An arginine on a loop of the target, an actinomycete polyketide cyclase, sits among several residues of the starting nanobody. Nothing here has been assayed: all structures and all effects on binding are a model's predictions. Numbering is sequential along each chain, not by an antibody scheme.

Target: MGDYEHSTTVAADPDELFDYLSDVHNLPDYFAAMREAEPTGKPSHGGEEVHVVADVEGARREGEAWIDTDKDTRTLSWGSEGPNGYGGALEVGGSAGEATVTVKLHTERADGPGIRAGLEQTLAEIKTAVEGSSTS

Starting nanobody: QVQLVESGGGLVQSGDSLRLSCTASGRIEDFDSTGWYRQAPGKRRELVADIRSSGRTKYADSVKGRFTISRDNTKDTVYLQMNSLKPEDTAVYYCNALAIMSFLDYWGKGTQVTVSS

Predicted structure:
Amino acid sequence: MGDYEHSTTVAADPDELFDYLSDVHNLPDYFAAMREAEPTGKPSHGGEEVHVVADVEGARREGEAWIDTDKDTRTLSWGSEGPNGYGGALEVGGSAGEATVTVKLHTERADGPGIRAGLEQTLAEIKTAVEGSSTS
Amino acid sequence: QVQLVESGGGLVQSGDSLRLSCTASGRIEDFDSTGWYRQAPGKRRELVADIRSSGRTKYADSVKGRFTISRDNTKDTVYLQMNSLKPEDTAVYYCNALAIMSFLDYWGKGTQVTVSS
């Protein structure tokens, strides 16, 4: 069982950053293992079901997740479709030019440093994707 | 795609033992956890036991002391040893493998366990 939380700052406007992060087709830009994300058209958990393609250890793998967004609180929430008791949330705050991104995760099915490392990588990829304008 | 194939289910009497097996088409070590759920008619699917990549195990209270989960990484197989079976253990048992940071959640097709009184 574990609760995980990590934060970073991103040189961006919070509303623009959240619009970028909450677009389902942009998830592969910052979830490192993810190659594709496509809405299935089915509602789930107050949001929508998303088909995910991931590249794990060089092998293509597929599955379904749910994703819900709340623009008023700049919150993106997600989890698996099954009964595994995990879910995550990403919150965008801060001020123009200095947004903050906080990622939280709860899981009943895993323990260990791999979860923390994954969250840290996600935040680093967000920062790289948004602040890497010099490479366009 | 990773496939999970369960075997070992069947019809037994109260007090009997069964061993379930779940074999993966990929490396079981690559998942954060692998485990067993069960679903009785009209009930929600519930976690029975899991084994983490660390080797730590977790059990539902209703099976603790009677069921044992174990893993053989050389065969990519997870076992559920079910002792002192009760009619309440009657359910379809599903193997599950989970990779949380990859958003992957695999399920087997299930194997029926029926315990008569």

This arginine, target R109, forms a salt bridge with binder D50 and hydrogen bonds with binder S33, Y37 and N96. In CDR3, binder I100, M101 and F103 lie against largely hydrophobic target side chains. Each variant edits the binder and is compared with the parent sequence, the best design up to that point.

## Variant 1

D30T and S33N, both in CDR1, are predicted to destabilize the complex. D30 only grazes target E57 and R61, whereas S33 hydrogen-bonds to the backbone and side chain of target R109. Asparagine may fit that arrangement less well, but the variant has no reliable pose to confirm this.

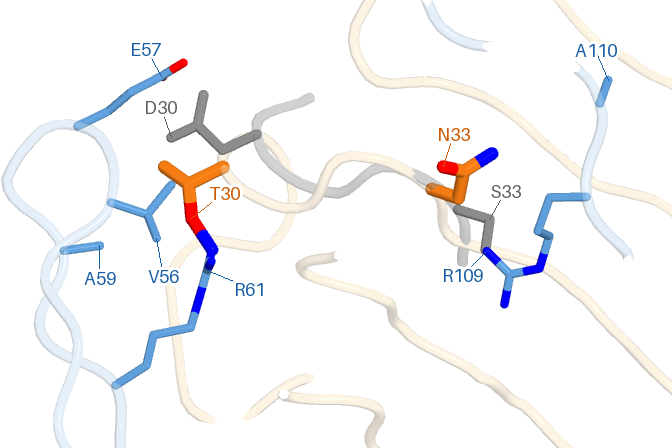
D30T and S33N near target E57, R61 and R109, with old side chains in gray, new ones in orange and target residues in blue. Each close-up shows one of several predicted models, with close polar atoms joined by dashes; some don't hold up in repeat predictions, and the text doesn't count them.

## Variant 2

With D30V in CDR1 and R52L in CDR2, predicted affinity increases. V30 rests against target E57, plausibly relieving repulsion between two acids. L52 gives up the arginine's salt bridge to target D111 and hydrogen bond to the E108 backbone, but lies along target R109, A110 and D111. Removing a positive charge beside R109 may also help. Both edits enter the parent sequence.

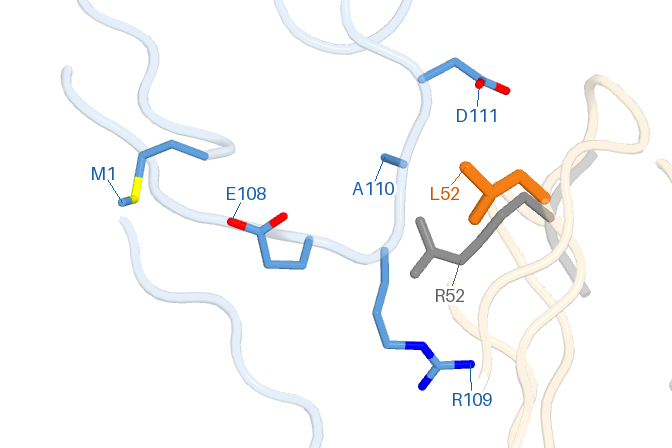
R52L beside target E108, R109, A110 and D111.

## Variant 3

R27G in CDR1 and L104F in CDR3 are expected to reduce affinity sharply. Glycine cannot keep the salt bridge from R27 to target E57, and phenylalanine may be too bulky where L104 meets target V56 and R61. With no dependable pose, either explanation is tentative.

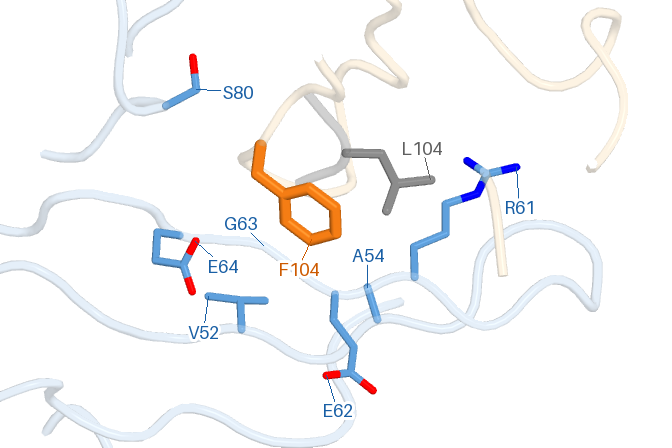
L104F near target V52, A54, R61 and E62.

## Variant 4

The CDR3 edits I100V and F103N are predicted to destabilize the complex severely. In the parent sequence, I100 nestles among target Y86, L105, T107 and I115, while F103 contacts target F31 and M34. Shortening one and making the other polar probably weakens hydrophobic packing, although the variant's placement is uncertain.

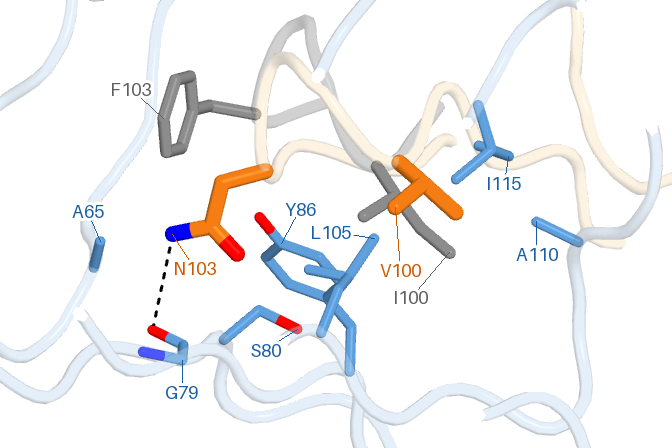
I100V and F103N with target A65, Y86, L105 and I115.

## Variant 5

Predicted affinity decreases steeply with R27K and I100D, and no trustworthy pose emerges. Lysine retains the charge that pairs with target E57. Aspartate, however, brings a charge to the isoleucine's place beside target Y86, L105 and I115, where shedding water would be costly. That makes I100D the likelier cause.

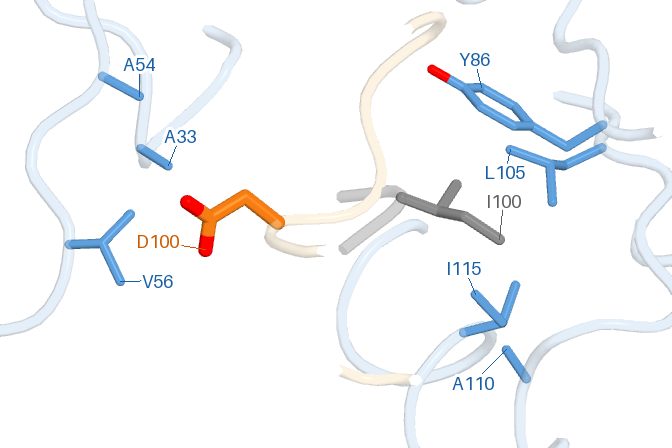
I100D near target Y86, L105 and I115, with the variant laid onto the earlier design's pose.

## Variant 6

D50Q and S54P, both in CDR2, leave predicted affinity essentially unchanged. Q50 trades the salt bridge with target R109 for a hydrogen bond to its backbone, and P54 loses the serine's bond to target D111. Binder S33 loses contacts with R109, but new backbone hydrogen bonds from binder R45 and I100 to target N84 and Y86, respectively, may compensate. The parent sequence is retained.

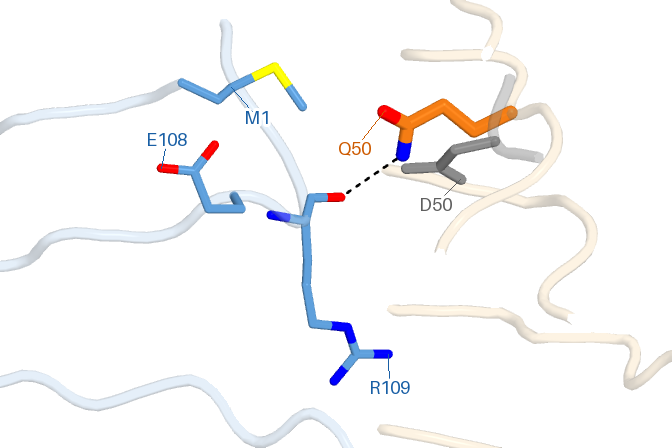
D50Q beside target E108 and R109.

## Variant 7

S33Y with L52E is expected to have little net effect on affinity. Y33 replaces the serine's hydrogen bonds to target R109 with one to the A110 backbone, and its ring spans target R109, A110 and I115. E52 touches target A110 and G112, leaving R109 and D111. The broader aromatic contact may offset these losses, but neither edit is kept.

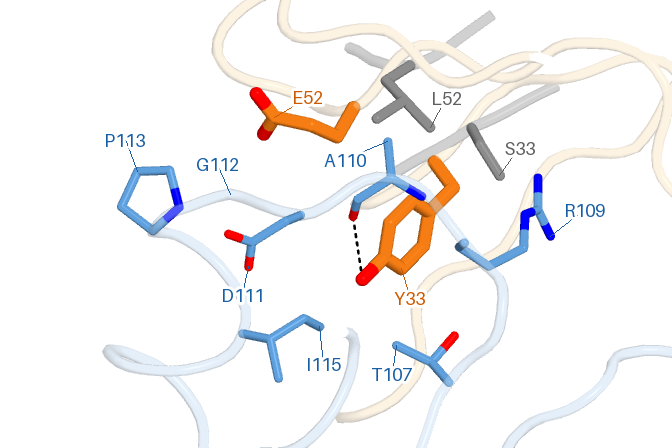
S33Y and L52E near target R109, A110, G112 and I115.

## Variant 8

Combining L104F with Y106H in CDR3 is predicted to destabilize the complex greatly, leaving its pose unresolved. Y106 only brushes target R61 and E62, so it has little direct contact to lose. Since L104F also appears in variant 3, a poor fit for the ring near target V56 and R61 is the simplest inference, though the edit is never tested alone.

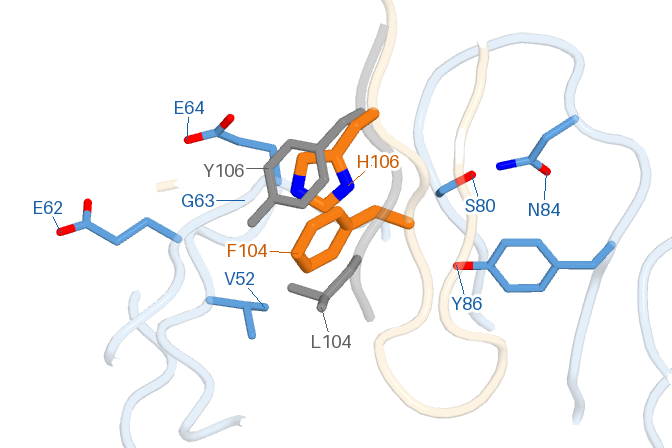
L104F and Y106H near target E62, G63 and E64, with the variant laid onto the earlier design's pose.

## Variant 9

S102A and D105N, both in CDR3, are expected to enhance affinity. Like the serine, A102 lightly touches target A33, A54 and V56, and it adds V52; a methyl group plausibly suits these nonpolar neighbors better than a hydroxyl. N105 loses the hydrogen bond to target N84 and only skims S80 and G82, but removes a charge near target E81. Binder F103 gains contact with target W78, while binder K58 loses its salt bridge to target E108. Both edits are carried forward.

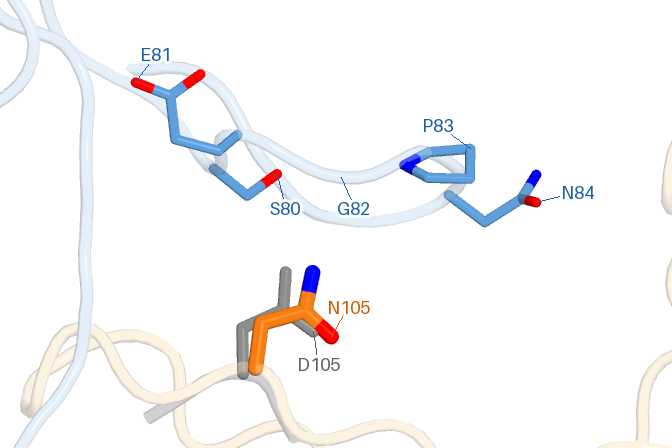
D105N beside the target loop from S80 to N84.

## Variant 10

Predicted affinity decreases with R56S in CDR2 and L98F in CDR3. S56 loses the arginine's salt bridge to target D111 and its contact with target M1. The binder adopts a different pose, with F98 against target V56 and R61, whereas L98 lies on target G85, Y86 and R109. The ring may not fit the leucine's space, though the lost charge pair could also matter.

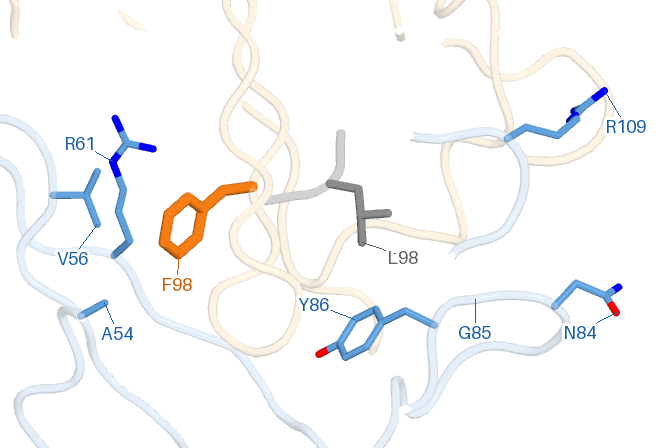
L98F with target V56, R61, Y86 and R109.

## Variant 11

T34Y in CDR1 and F103W in CDR3 are predicted to destabilize the complex. Position 34 makes only glancing contact with target R109 before and after. W103 keeps the phenylalanine's contacts with target F31, M34, V52 and W78 and adds L27, while binder W107 loses target P83. These contacts do not clearly explain the decline.

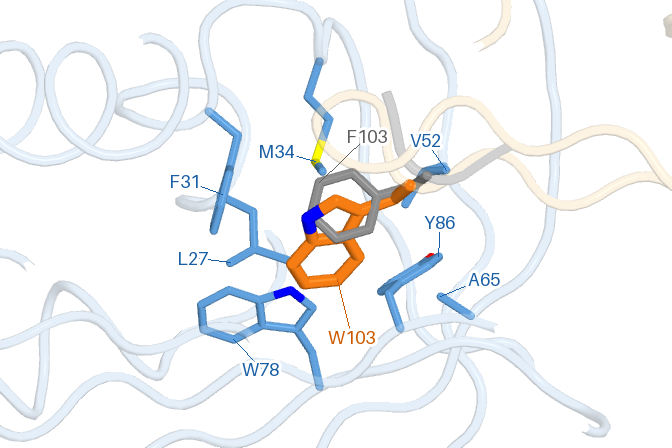
F103W among target L27, F31, M34, V52 and W78.

## Variant 12

S33P and F103D are expected to reduce affinity greatly. Proline removes the hydroxyl that bonds to target R109, and aspartate replaces a ring lodged among target F31, M34, V52 and W78. No reliable pose results, but as in variant 4, a polar residue at 103 seems ill-suited to this hydrophobic cluster.

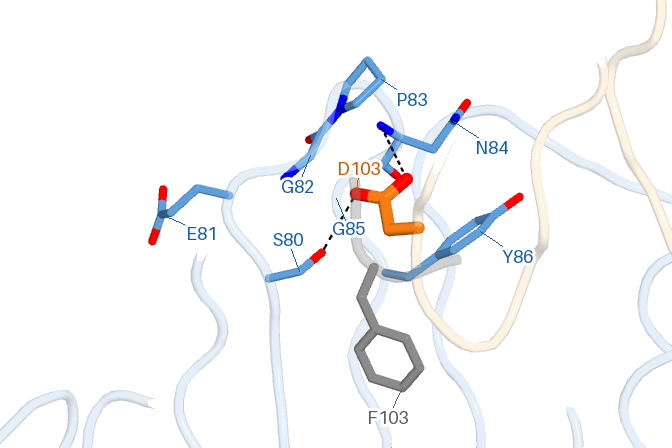
F103D near target S80, N84 and Y86.

## Variant 13

With S53G in CDR2 and I100A in CDR3, predicted affinity decreases markedly. G53 loses only a faint contact with target D111. A100 leaves the isoleucine's site at target Y86, L105, T107 and I115 and merely grazes F31 and A54. The pose shifts, separating binder R27 and V30 from target E57. Together with variants 4 and 5, this suggests that I100 anchors the loop.

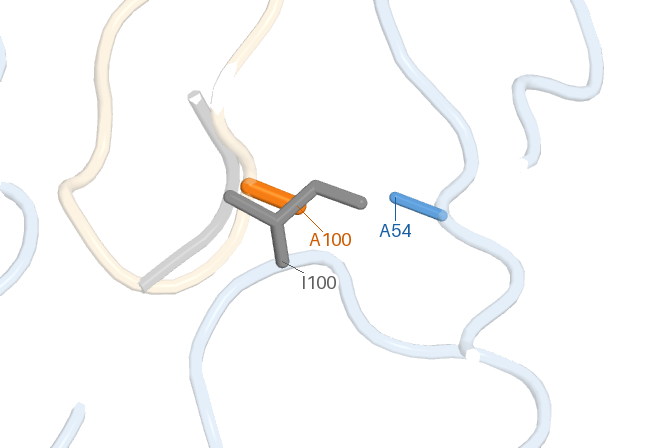
I100A near target A54, with the old binder laid onto the new pose.

## Variant 14

G35P in CDR1 and L52Y in CDR2 are predicted to destabilize the complex strongly. P35 presses on target R109, which the glycine hardly reaches. Y52 keeps target R109 and D111, loses A110 and hydrogen-bonds to the E108 backbone. The contacts alone do not account for so large a drop; proline may strain the binder's backbone or crowd R109.

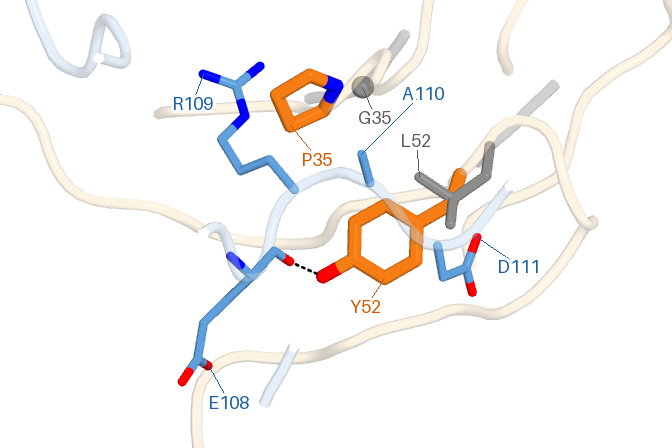
L52Y and G35P beside target E108, R109, A110 and D111.

## Variant 15

The CDR3 pair A102G and N105S is expected to reduce affinity substantially. G102 leaves the nonpolar patch around target A54 and V56 and forms a backbone hydrogen bond with target S80. S105, like the asparagine, makes only light contacts, now with target S80, E81 and N84. The pose shifts and binder D32 loses target A110, perhaps because glycine loosens the loop.

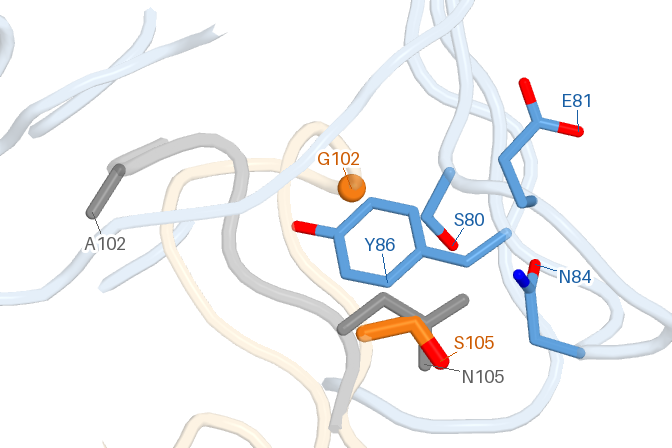
A102G and N105S near target S80, E81 and N84, with the old binder laid onto the new pose.

## Variant 16

Predicted affinity increases with S53R and N105S. Where S53 scarcely reaches target D111, R53 forms a salt bridge with target E57, which binder R27 relinquishes. S105 exchanges the asparagine's light contacts for a hydrogen bond and packing with target N84. Because variant 15 shares N105S, its decline more likely stems from A102G, although the gain here cannot be assigned to either edit alone. Both are kept.

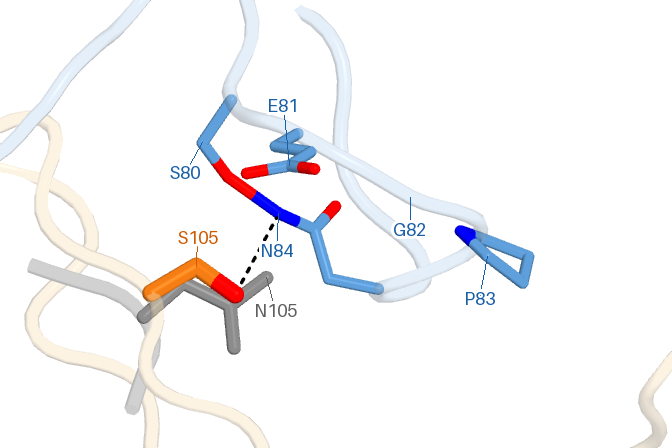
N105S beside target G82, P83 and N84.

## What the predictions favor

Variant 16 is the best design overall, differing from the start by D30V, R52L, S53R, S102A and D105S. Its interface is modelled with confidence, and its predicted affinity is far higher than that of the starting nanobody.

Final nanobody: QVQLVESGGGLVQSGDSLRLSCTASGRIEVFDSTGWYRQAPGKRRELVADILRSGRTKYADSVKGRFTISRDNTKDTVYLQMNSLKPEDTAVYYCNALAIMAFLSYWGKGTQVTVSS

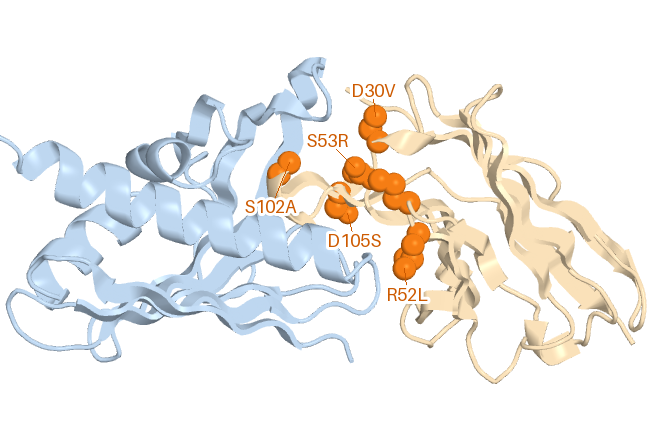
The whole final complex, with the target in pale blue, the binder in pale orange and side chains that differ from the start as orange spheres.

The predictions favor a hydrophobic CDR3: isoleucine at binder position 100 against target Y86, L105 and I115, phenylalanine at 103 against target F31, M34 and W78, leucine at 98 and 104, and alanine at 102. M101, never edited, lies along target I115, G118 and L119.

Target R109 is held by binder S33, Y37, D50 and N96, although variants altering 33 or 50 can break even when other contacts form. The favored rim has valine at 30 and arginine at 53 facing target E57, leucine at 52 along target R109 to D111, and serine at 105 bonding to target N84.

With the caveat that every edit is tested in a pair, the predictions argue against smaller or polar residues at 100 and 103, larger rings at 98, 103 and 104, glycine at 102, and proline at 33 or 35 beside target R109.